# Nanobody edits against an XRE-family transcriptional regulator

The target is a transcriptional regulator from Xanthomonadales with an XRE-family helix-turn-helix domain, and the sequence used may cover only part of the protein.

Target sequence: MDPSVASPRVNQYERGKHTPDSSTLGKLGQVLNVPIAYFYAEDEDLALVIVAFHRSSAAARRRLIATLPKI

The binder is a nanobody of 122 residues.

Starting sequence: EVQLQASGGGLVQAGGSLRLSCAASGSVHSIYAWAWYRQSPGKERELVAKSLRSVLEYADSVKGRFTISNDAAKNTVDLQMNSLKPEDTAVYYCNAYDVKYRGGSSYIVEVWGQGTQVTVSS

Structure prediction before any mutation:
């Protein structure tokens, strides 16, 4: 059985406890250099993409967007 | 109060390995991020590795040699250090961000451990 790269859910931080308000998550995001959307992304690959995009230069962002499939 | 206790340091020959461990105790609620920092004599403290869920960050000087990992159930973070070099000699400090609640509001608490000495001989 492959223990697999299971994507932890957003609430893994709280383990069924409270959910921090958006003000707290915003401040935490500033300290950790992640946008607030990161905390809500349940898919781990999406969370990584969100952080990578957030930390990229404007030029790098434009290049990435240009390669995305049409939606 | 939350306390962080780092351990696992020591003396090792160049090319060797060490595993550091840091445990959180006290009134821990929910740790959102872990980090390891180090400080060499005469230098400023620098980030070594940071763990945010699936996002792992490493200083360029340690990439490929060090691995950060955490155990949420035990409230611990480890740093596996391989292929150690004399320039890795430093006091290593763990750091964490805990999110706590009071009166229905949440707030952030940053915590530092006391540090553990790593000495790499040539």
């Amino acid at each position: 059985m492959d223990p697999s790269v299971a994507s932890p859910r957003v609430n893994q931080y709280e383990r069924g406890k409270h959910t921090p308000d958006s003000s707290t998550l915003g401040k935490l995001g500033q300290v950790l250099n992640v946008p607030i959307a990161y905390f809500y992304a349940e898919d781990e690959d999406l969370a990584l993409v969100i952080v990578a995009f957030h930390r990229s230069s404007a030029a790098a962002r434009r290049r990435l967007i240009a390669t995305l499939p049409k939606i | 109060e939350v306390q962080l206790q780092a351990s696992g340091g020591g003396l090792v020959q160049a090319g060797g390995s060490l595993r550091l461990s840091c445990a959180a105790s006290g009134s821990v609620h929910s740790i959102y991020a872990w980090a390891w920092y180090r400080q060499s004599p005469g230098k400023e403290r620098e980030l070594v590795a940071k763990s945010l869920r699936s996002v792992l960050e490493y200083a360029d000087s340690v990439k490929g040699r060090f691995t950060i990992s955490n155990d949420a159930a035990k409230n611990t973070v480890d740093l596996q250090m391989n292929s150690l070099k004399p320039e890795d000699t430093a006091v290593y400090y763990c750091n964490a961000y805990d999110v706590k609640y009071r009166g229905g509001s949440s707030y952030i608490v940053e915590v530092w451990g006391q540090g553990t000495q790593v000495t790499v001989s040539s």

Numbering is sequential along each chain, with no antibody scheme applied. All structures and binding effects here are computed predictions, not experimental measurements.

The site has a largely hydrophobic middle, formed by target L28, V31, L32, Y38 and F39. On one side lie target Y13, E14 and the stretch from H18 to T24; on the other is a helix bearing E44, L48, V51 and R55. The starting binder's CDR1 and CDR3 share the middle and the first side, while CDR2 reaches from the middle to that helix.

Each step edits the working design, the best so far, which is initially the starting sequence.

## Step 1: R53W and S54G

With R53W and S54G in CDR2, the nanobody is predicted to bind far worse. R53 forms a salt bridge with target E44 and hydrogen bonds to the backbone of Y38 and A41, while S54 hydrogen bonds to E44. The variant has no reliable pose, plausibly because tryptophan and glycine cannot sustain this polar network.

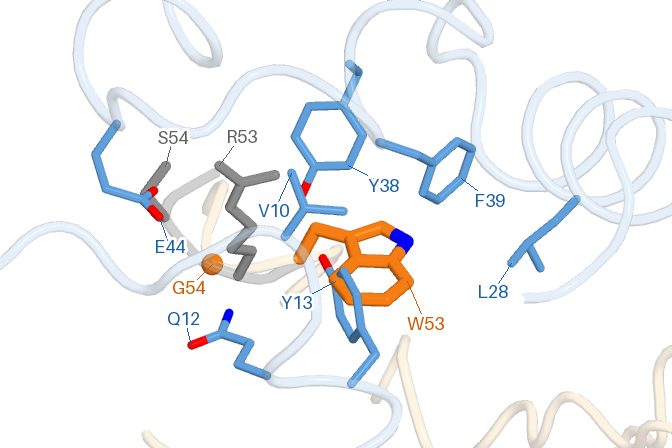
R53W and S54G overlaid on the earlier pose near target Y38, F39 and E44, with old side chains gray, new ones orange and target residues blue. Throughout, dashed lines are the polar contacts of just the one model drawn; the description keeps to bonds found in a majority of the models.

## Step 2: L52N and I108R

L52N in CDR2 and I108R in CDR3 are predicted to diminish binding sharply. L52 rests against target L32, and I108 against T24, K27 and L28. No dependable pose emerges, and putting polar groups against these leucines is a likely cost.

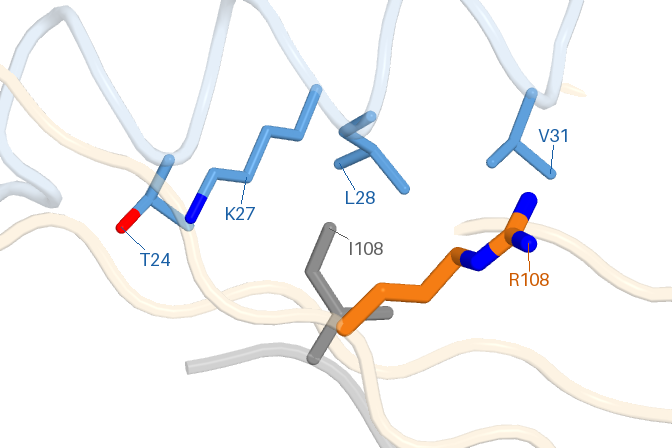
I108R overlaid on the earlier pose beside target T24, K27, L28 and V31.

## Step 3: S30T and S54G

Pairing S30T in CDR1 with S54G gives much worse predicted binding. S30 hydrogen bonds to target E14 and the Y13 backbone. Threonine keeps a hydroxyl, whereas glycine removes the one facing target E44, but the variant cannot be placed with confidence and neither edit is isolated.

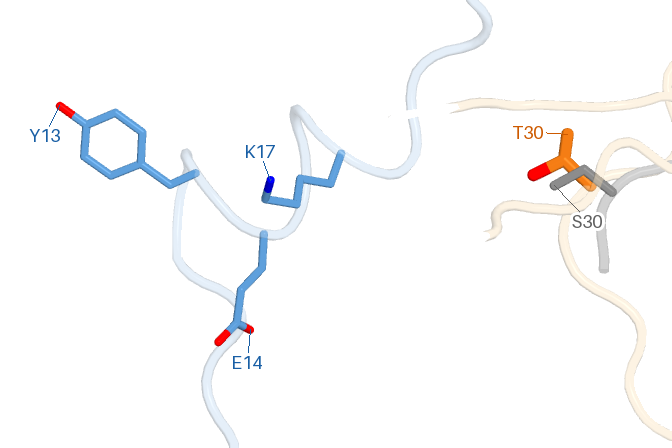
S30T near target Y13, E14 and K17.

## Step 4: S54A, Y101I and I108L

The variant with S54A, Y101I and I108L is predicted to bind worse. A54 only grazes target E44. In CDR3, I101 keeps contact with target H18 but loses the tyrosine's hydrogen bonds to E14 and H18, and L108 retains only target L28. All three positions give up contacts, so the cost may be shared.

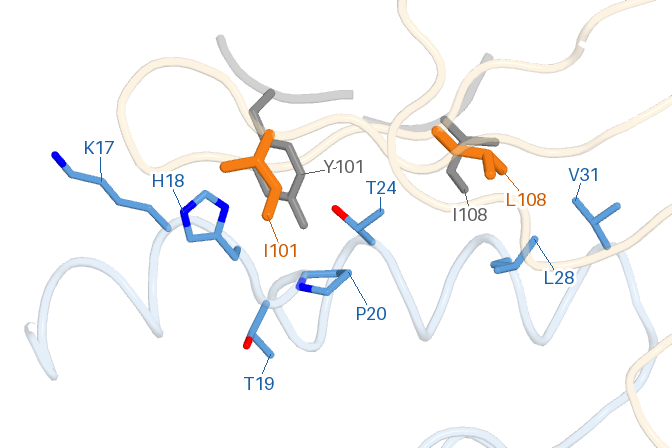
Y101I and I108L with target H18, P20, T24 and L28.

## Step 5: S30K, V99G and K100G

Together, S30K, V99G and K100G are predicted to boost binding, and this becomes the working design. Position 30 loses its hydrogen bonds, G99 only brushes the target P20 that valine leaned on, and G100 comes lightly against target H18 and P20.

The pose shifts. Binder Y32 gains target L25, while I108 loses target K27 and S106 loses its backbone hydrogen bond to target T24. The glycines may let CDR3 settle differently, though the contacts alone do not explain the gain.

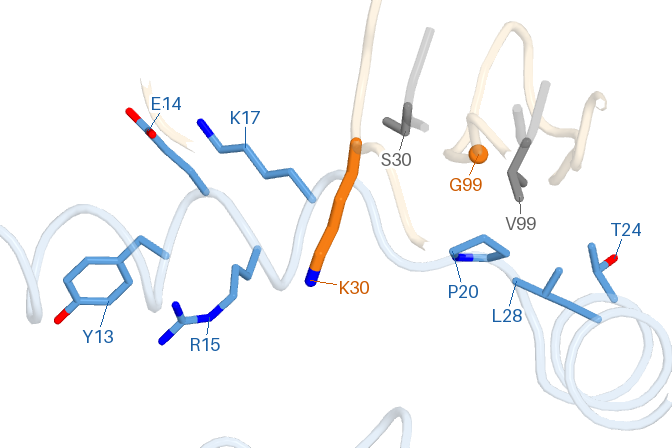
V99G and S30K with target Y13, E14, P20 and T24.

## Step 6: A33Y, S106V and I108Y

Predicted binding is far worse with A33Y, S106V and I108Y. A33 sits against target L32, I108 against T24 and L28, and S106 now hydrogen bonds to target D21 and T24. No reliable pose is found. The rings may crowd the interface, and valine has no hydroxyl to offer.

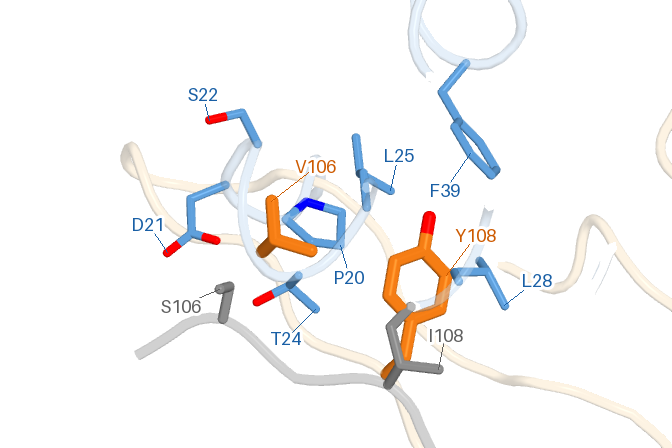
S106V and I108Y overlaid on the earlier pose near target P20, D21, T24 and L28.

## Step 7: Y32W and G99R

Y32W in CDR1 and G99R in CDR3 are predicted to diminish binding greatly. Y32 nestles among target P20, L25, L28 and F39, with G99 close to P20. The variant's placement is uncertain, perhaps because larger side chains do not fit here.

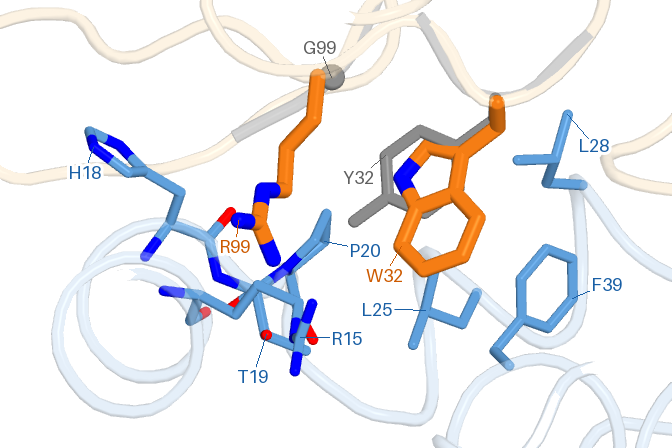
Y32W and G99R overlaid on the earlier pose among target P20, L25, L28 and F39.

## Step 8: S54G and S106D

With S54G and S106D, the design is predicted to bind worse. Position 54 loses what is by now only slight contact with target E44 and L48. D106 still hydrogen bonds to the backbone of target D21, but brings a negative charge close to that aspartate, which suggests repulsion.

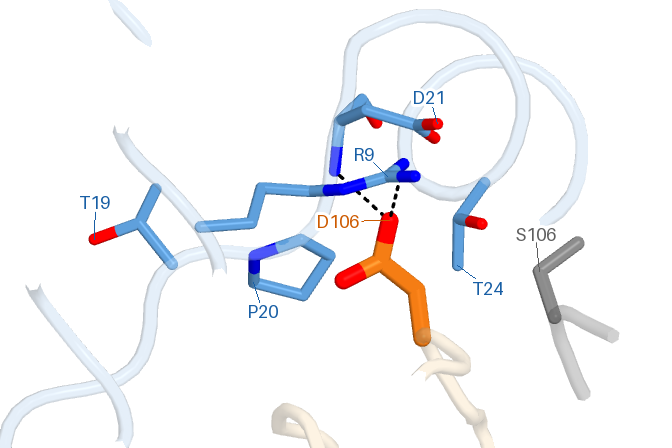
S106D beside target P20, D21 and T24.

## Step 9: H29S and Y101T

The design carrying H29S in CDR1 and Y101T in CDR3 is predicted to bind better, and both edits are carried forward. Position 29 gives up a faint contact with target H18. Y101 had been only skimming target H18, T19 and P20, whereas T101 lies against H18 and forms a backbone-to-backbone hydrogen bond with it. The shorter side chain may let the main chains approach, although its effect is not separated from H29S.

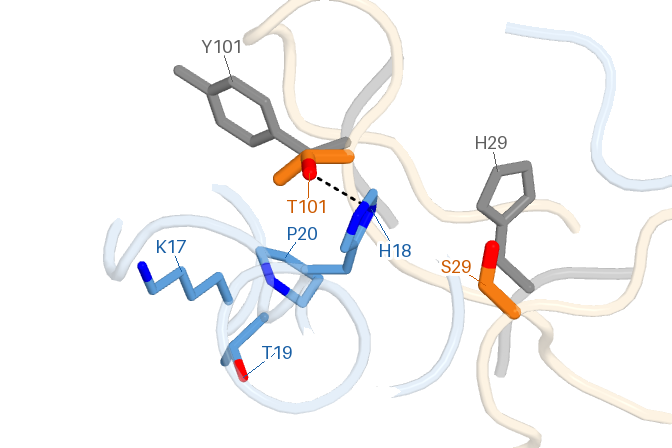
Y101T and H29S near target K17, H18, T19 and P20.

## Step 10: Y32K and L52P

Combining Y32K with L52P is predicted to diminish binding severely. The binder adopts a different pose, in which K32 keeps target F39 and forms a salt bridge with E42 but leaves P20, L25 and L28. P52 touches target V34 and Y38, losing leucine's contact with L32 and its backbone hydrogen bond to Y38. The new salt bridge appears to be poor compensation.

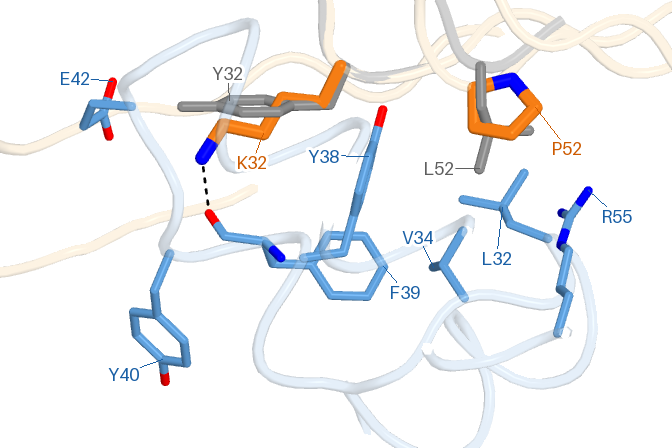
Y32K and L52P near target L32, Y38, F39 and E42, with the old binder overlaid on the new pose.

## Step 11: R53E and T101P

R53E with T101P is predicted to bind far worse. No trustworthy pose results. Glutamate reverses the charge facing target E44, and proline removes a backbone NH where the binder pairs with target H18. Either could be damaging.

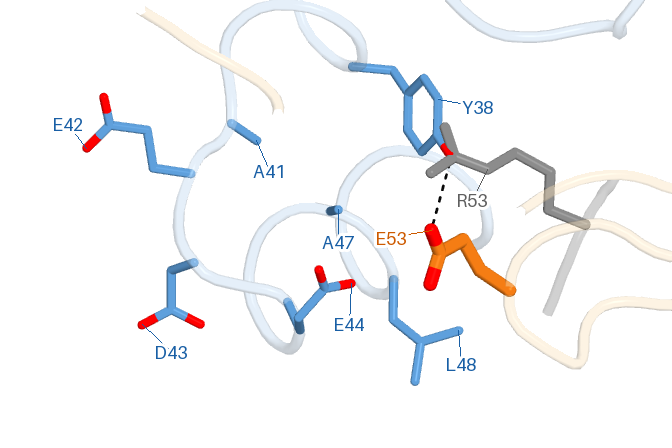
R53E with target Y38, A41, E42 and E44.

## Step 12: Y32F and S106L

Y32F and S106L bring a large drop in predicted binding. The pose shifts, leaving F32 against target Y38 and F39, away from the leucines. L106 trades the hydrogen bonds to target D21 for contact with L25 and Y40. Binder K30 gains a salt bridge to target E44 and I108 reaches target L25 and F39, but L52, R53 and S54 all lose hydrogen bonds. One or both of the removed hydroxyls may help hold the earlier pose.

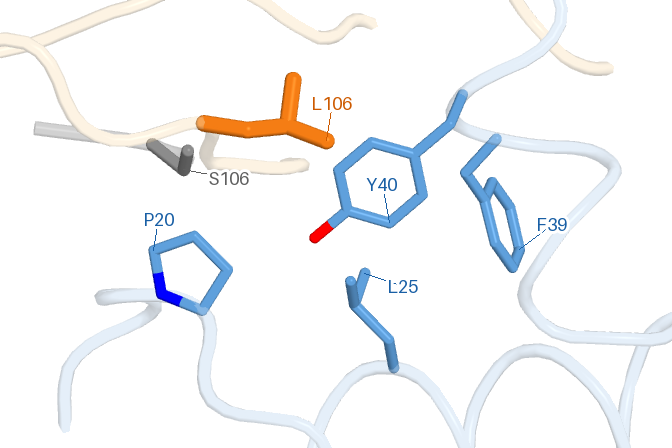
S106L near target P20, L25, F39 and Y40, with the old binder overlaid on the new pose.

## Step 13: Y32W, S54I and G99E

The combination of Y32W, S54I and G99E is predicted to bind much worse. As in step 7, positions 32 and 99 both grow and no convincing pose is found. Crowding near target P20 is again plausible, and isoleucine also cannot make serine's hydrogen bond to target E44.

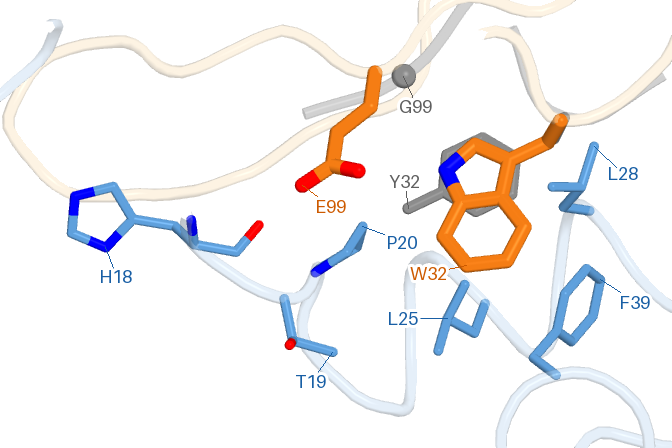
Y32W and G99E with target P20, L25, L28 and F39.

## Step 14: W34M and S54K

W34M in CDR1 and S54K in CDR2 are predicted to boost binding, and both enter the working design. Position 34 has no persistent target contact before or after. K54 replaces the hydrogen bond to target E44 with a salt bridge to D45, and its chain runs along E44 and L48. Meanwhile, binder Y32 loses target P20, and L52 loses its hydrogen bond to target Y38. Lysine's match to this acidic patch is the likelier source of the gain, but an indirect effect of M34 remains possible.

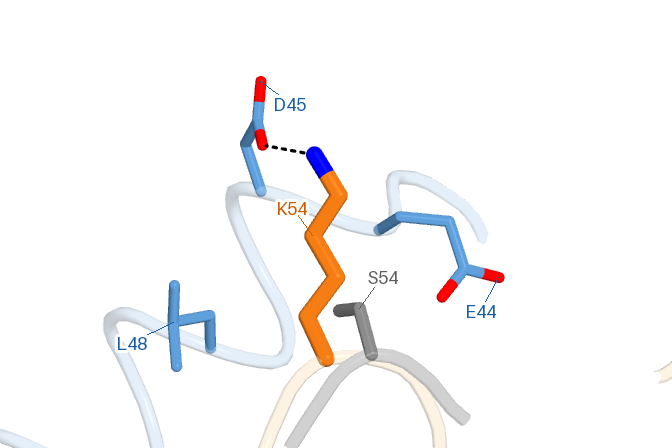
S54K beside target E44, D45 and L48.

## Step 15: S106K and I108Y

S106K plus I108Y is predicted to bind worse. K106 makes no lasting contact, forfeiting serine's hold on target P20, D21 and T24. Y108 keeps target L28 and exchanges T24 for K27. Despite its opposite charge, lysine seems unable to replace serine's short-range hydrogen bonds to D21.

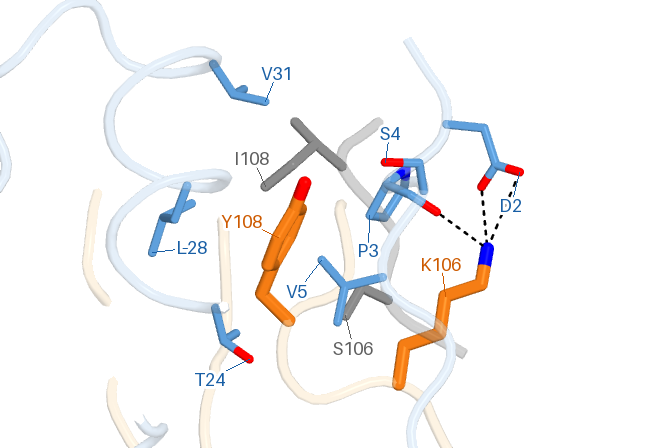
S106K and I108Y with target T24, L28 and V31.

## Step 16: Y32T and V55I

Predicted binding falls steeply with Y32T and V55I. T32 keeps target L28 and F39 but no longer reaches L25, while I55 adds target L48 to its contact with V51. Binder K54 loses target L48, and R53 gains target A47 but loses hydrogen bonds to the Y38 and E42 backbone. An underfilled hydrophobic patch and a disturbed CDR2 could both contribute.

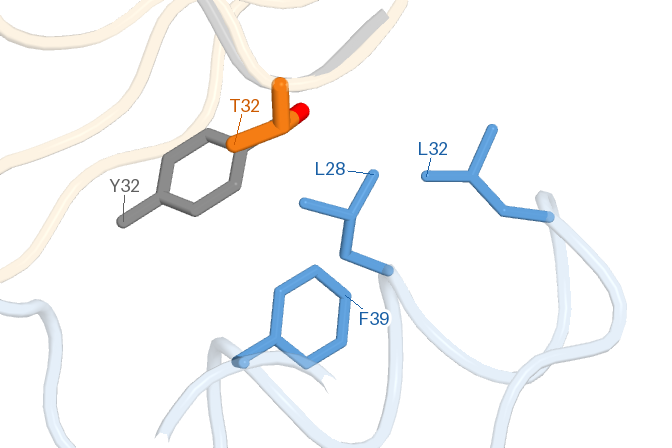
Y32T near target L28, L32 and F39, with the old binder overlaid on the new pose.

## Step 17: L52F, T101R and S106G

L52F, T101R and S106G together are predicted to diminish binding. F52 extends from target L32 to V34 and Y38, R101 spreads along target K17 through D21, and binder Y32 regains target P20. However, G106 keeps only a backbone hydrogen bond to target D21, and binder Y97 loses target L32. These losses may outweigh the broader coverage.

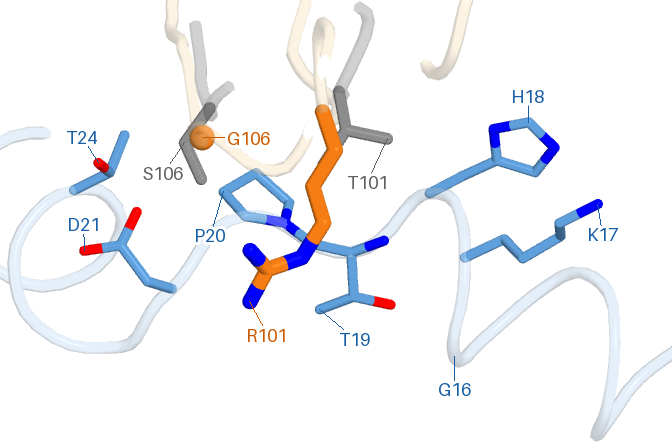
T101R and S106G along target K17 to D21 and T24.

## Step 18: K50L and K54R

With K50L and K54R in CDR2, the nanobody is predicted to bind worse. Position 50 loses its glancing contact with target V31 and L32. R54 preserves the salt bridge to target D45 and the contact with E44, but not that with L48. Lysine may fit better, though K50L could equally be responsible.

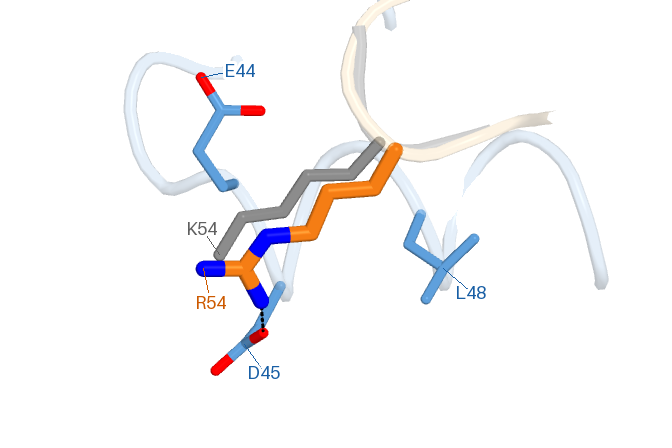
K54R beside target E44, D45 and L48.

## Step 19: V55A and G100Y

V55A and G100Y are predicted to diminish binding. A55 still touches target V51 with a smaller side chain. Y100 meets target R15 instead of H18 and P20, and binder S27 and D98 also engage R15. Binder R53 and T101 lose their hydrogen bonds to the backbone of target E42 and K17, respectively, which the new contacts apparently do not offset.

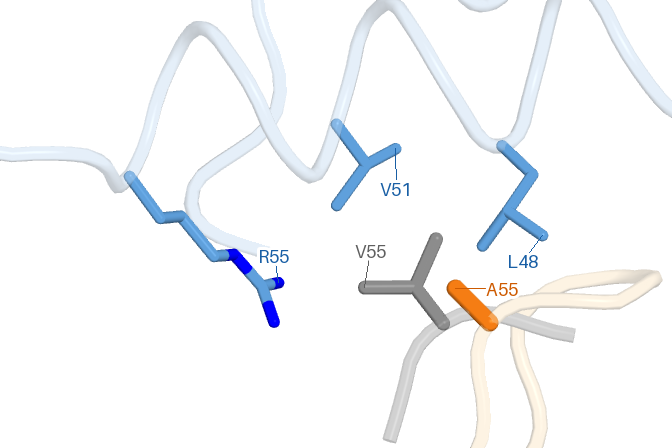
V55A with target L48, V51 and R55.

## The resulting design

The best design overall comes from step 14 and carries H29S, S30K, W34M, S54K, V99G, K100G and Y101T. It is predicted to bind far better than the starting nanobody, and its interface is modelled with confidence.

Final sequence: EVQLQASGGGLVQAGGSLRLSCAASGSVSKIYAMAWYRQSPGKERELVAKSLRKVLEYADSVKGRFTISNDAAKNTVDLQMNSLKPEDTAVYYCNAYDGGTRGGSSYIVEVWGQGTQVTVSS

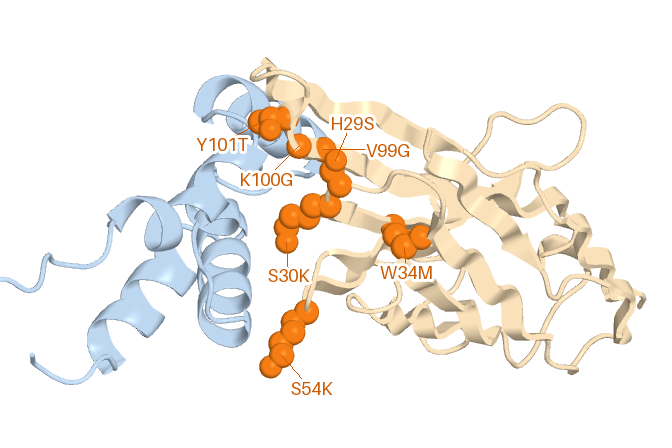
The whole final complex, with the target pale blue, the binder pale orange and side chains that differ from the start as orange spheres.

## What this target wants from a binder

Every step changes several residues, so preferences at single positions are inferences.

In the hydrophobic middle, the predictions favor binder Y32 against target L25, L28 and F39, supported by A33, L52, Y97 and I108. Every variant replacing Y32 fares far worse, even the one with phenylalanine. Keep A33 small and positions 52 and 108 aliphatic.

At the acidic patch, they favor positive charge: binder R53 for target E44 and the nearby backbone, and K54 for target D45 and L48. Alongside, binder V55 covers target V51, and the unedited E57 pairs with target R55.

Along target K17 to T24, they favor small CDR3 residues: glycines at 99 and 100, T101 beside target K17 and H18, and S106 hydrogen bonding to target D21.

The predictions argue against bulk at binder positions 99 and 100, acidic residues facing target D21 or E44, proline at binder positions 52 and 101, and new contacts gained at the expense of the hydrogen bonds from R53 or S106.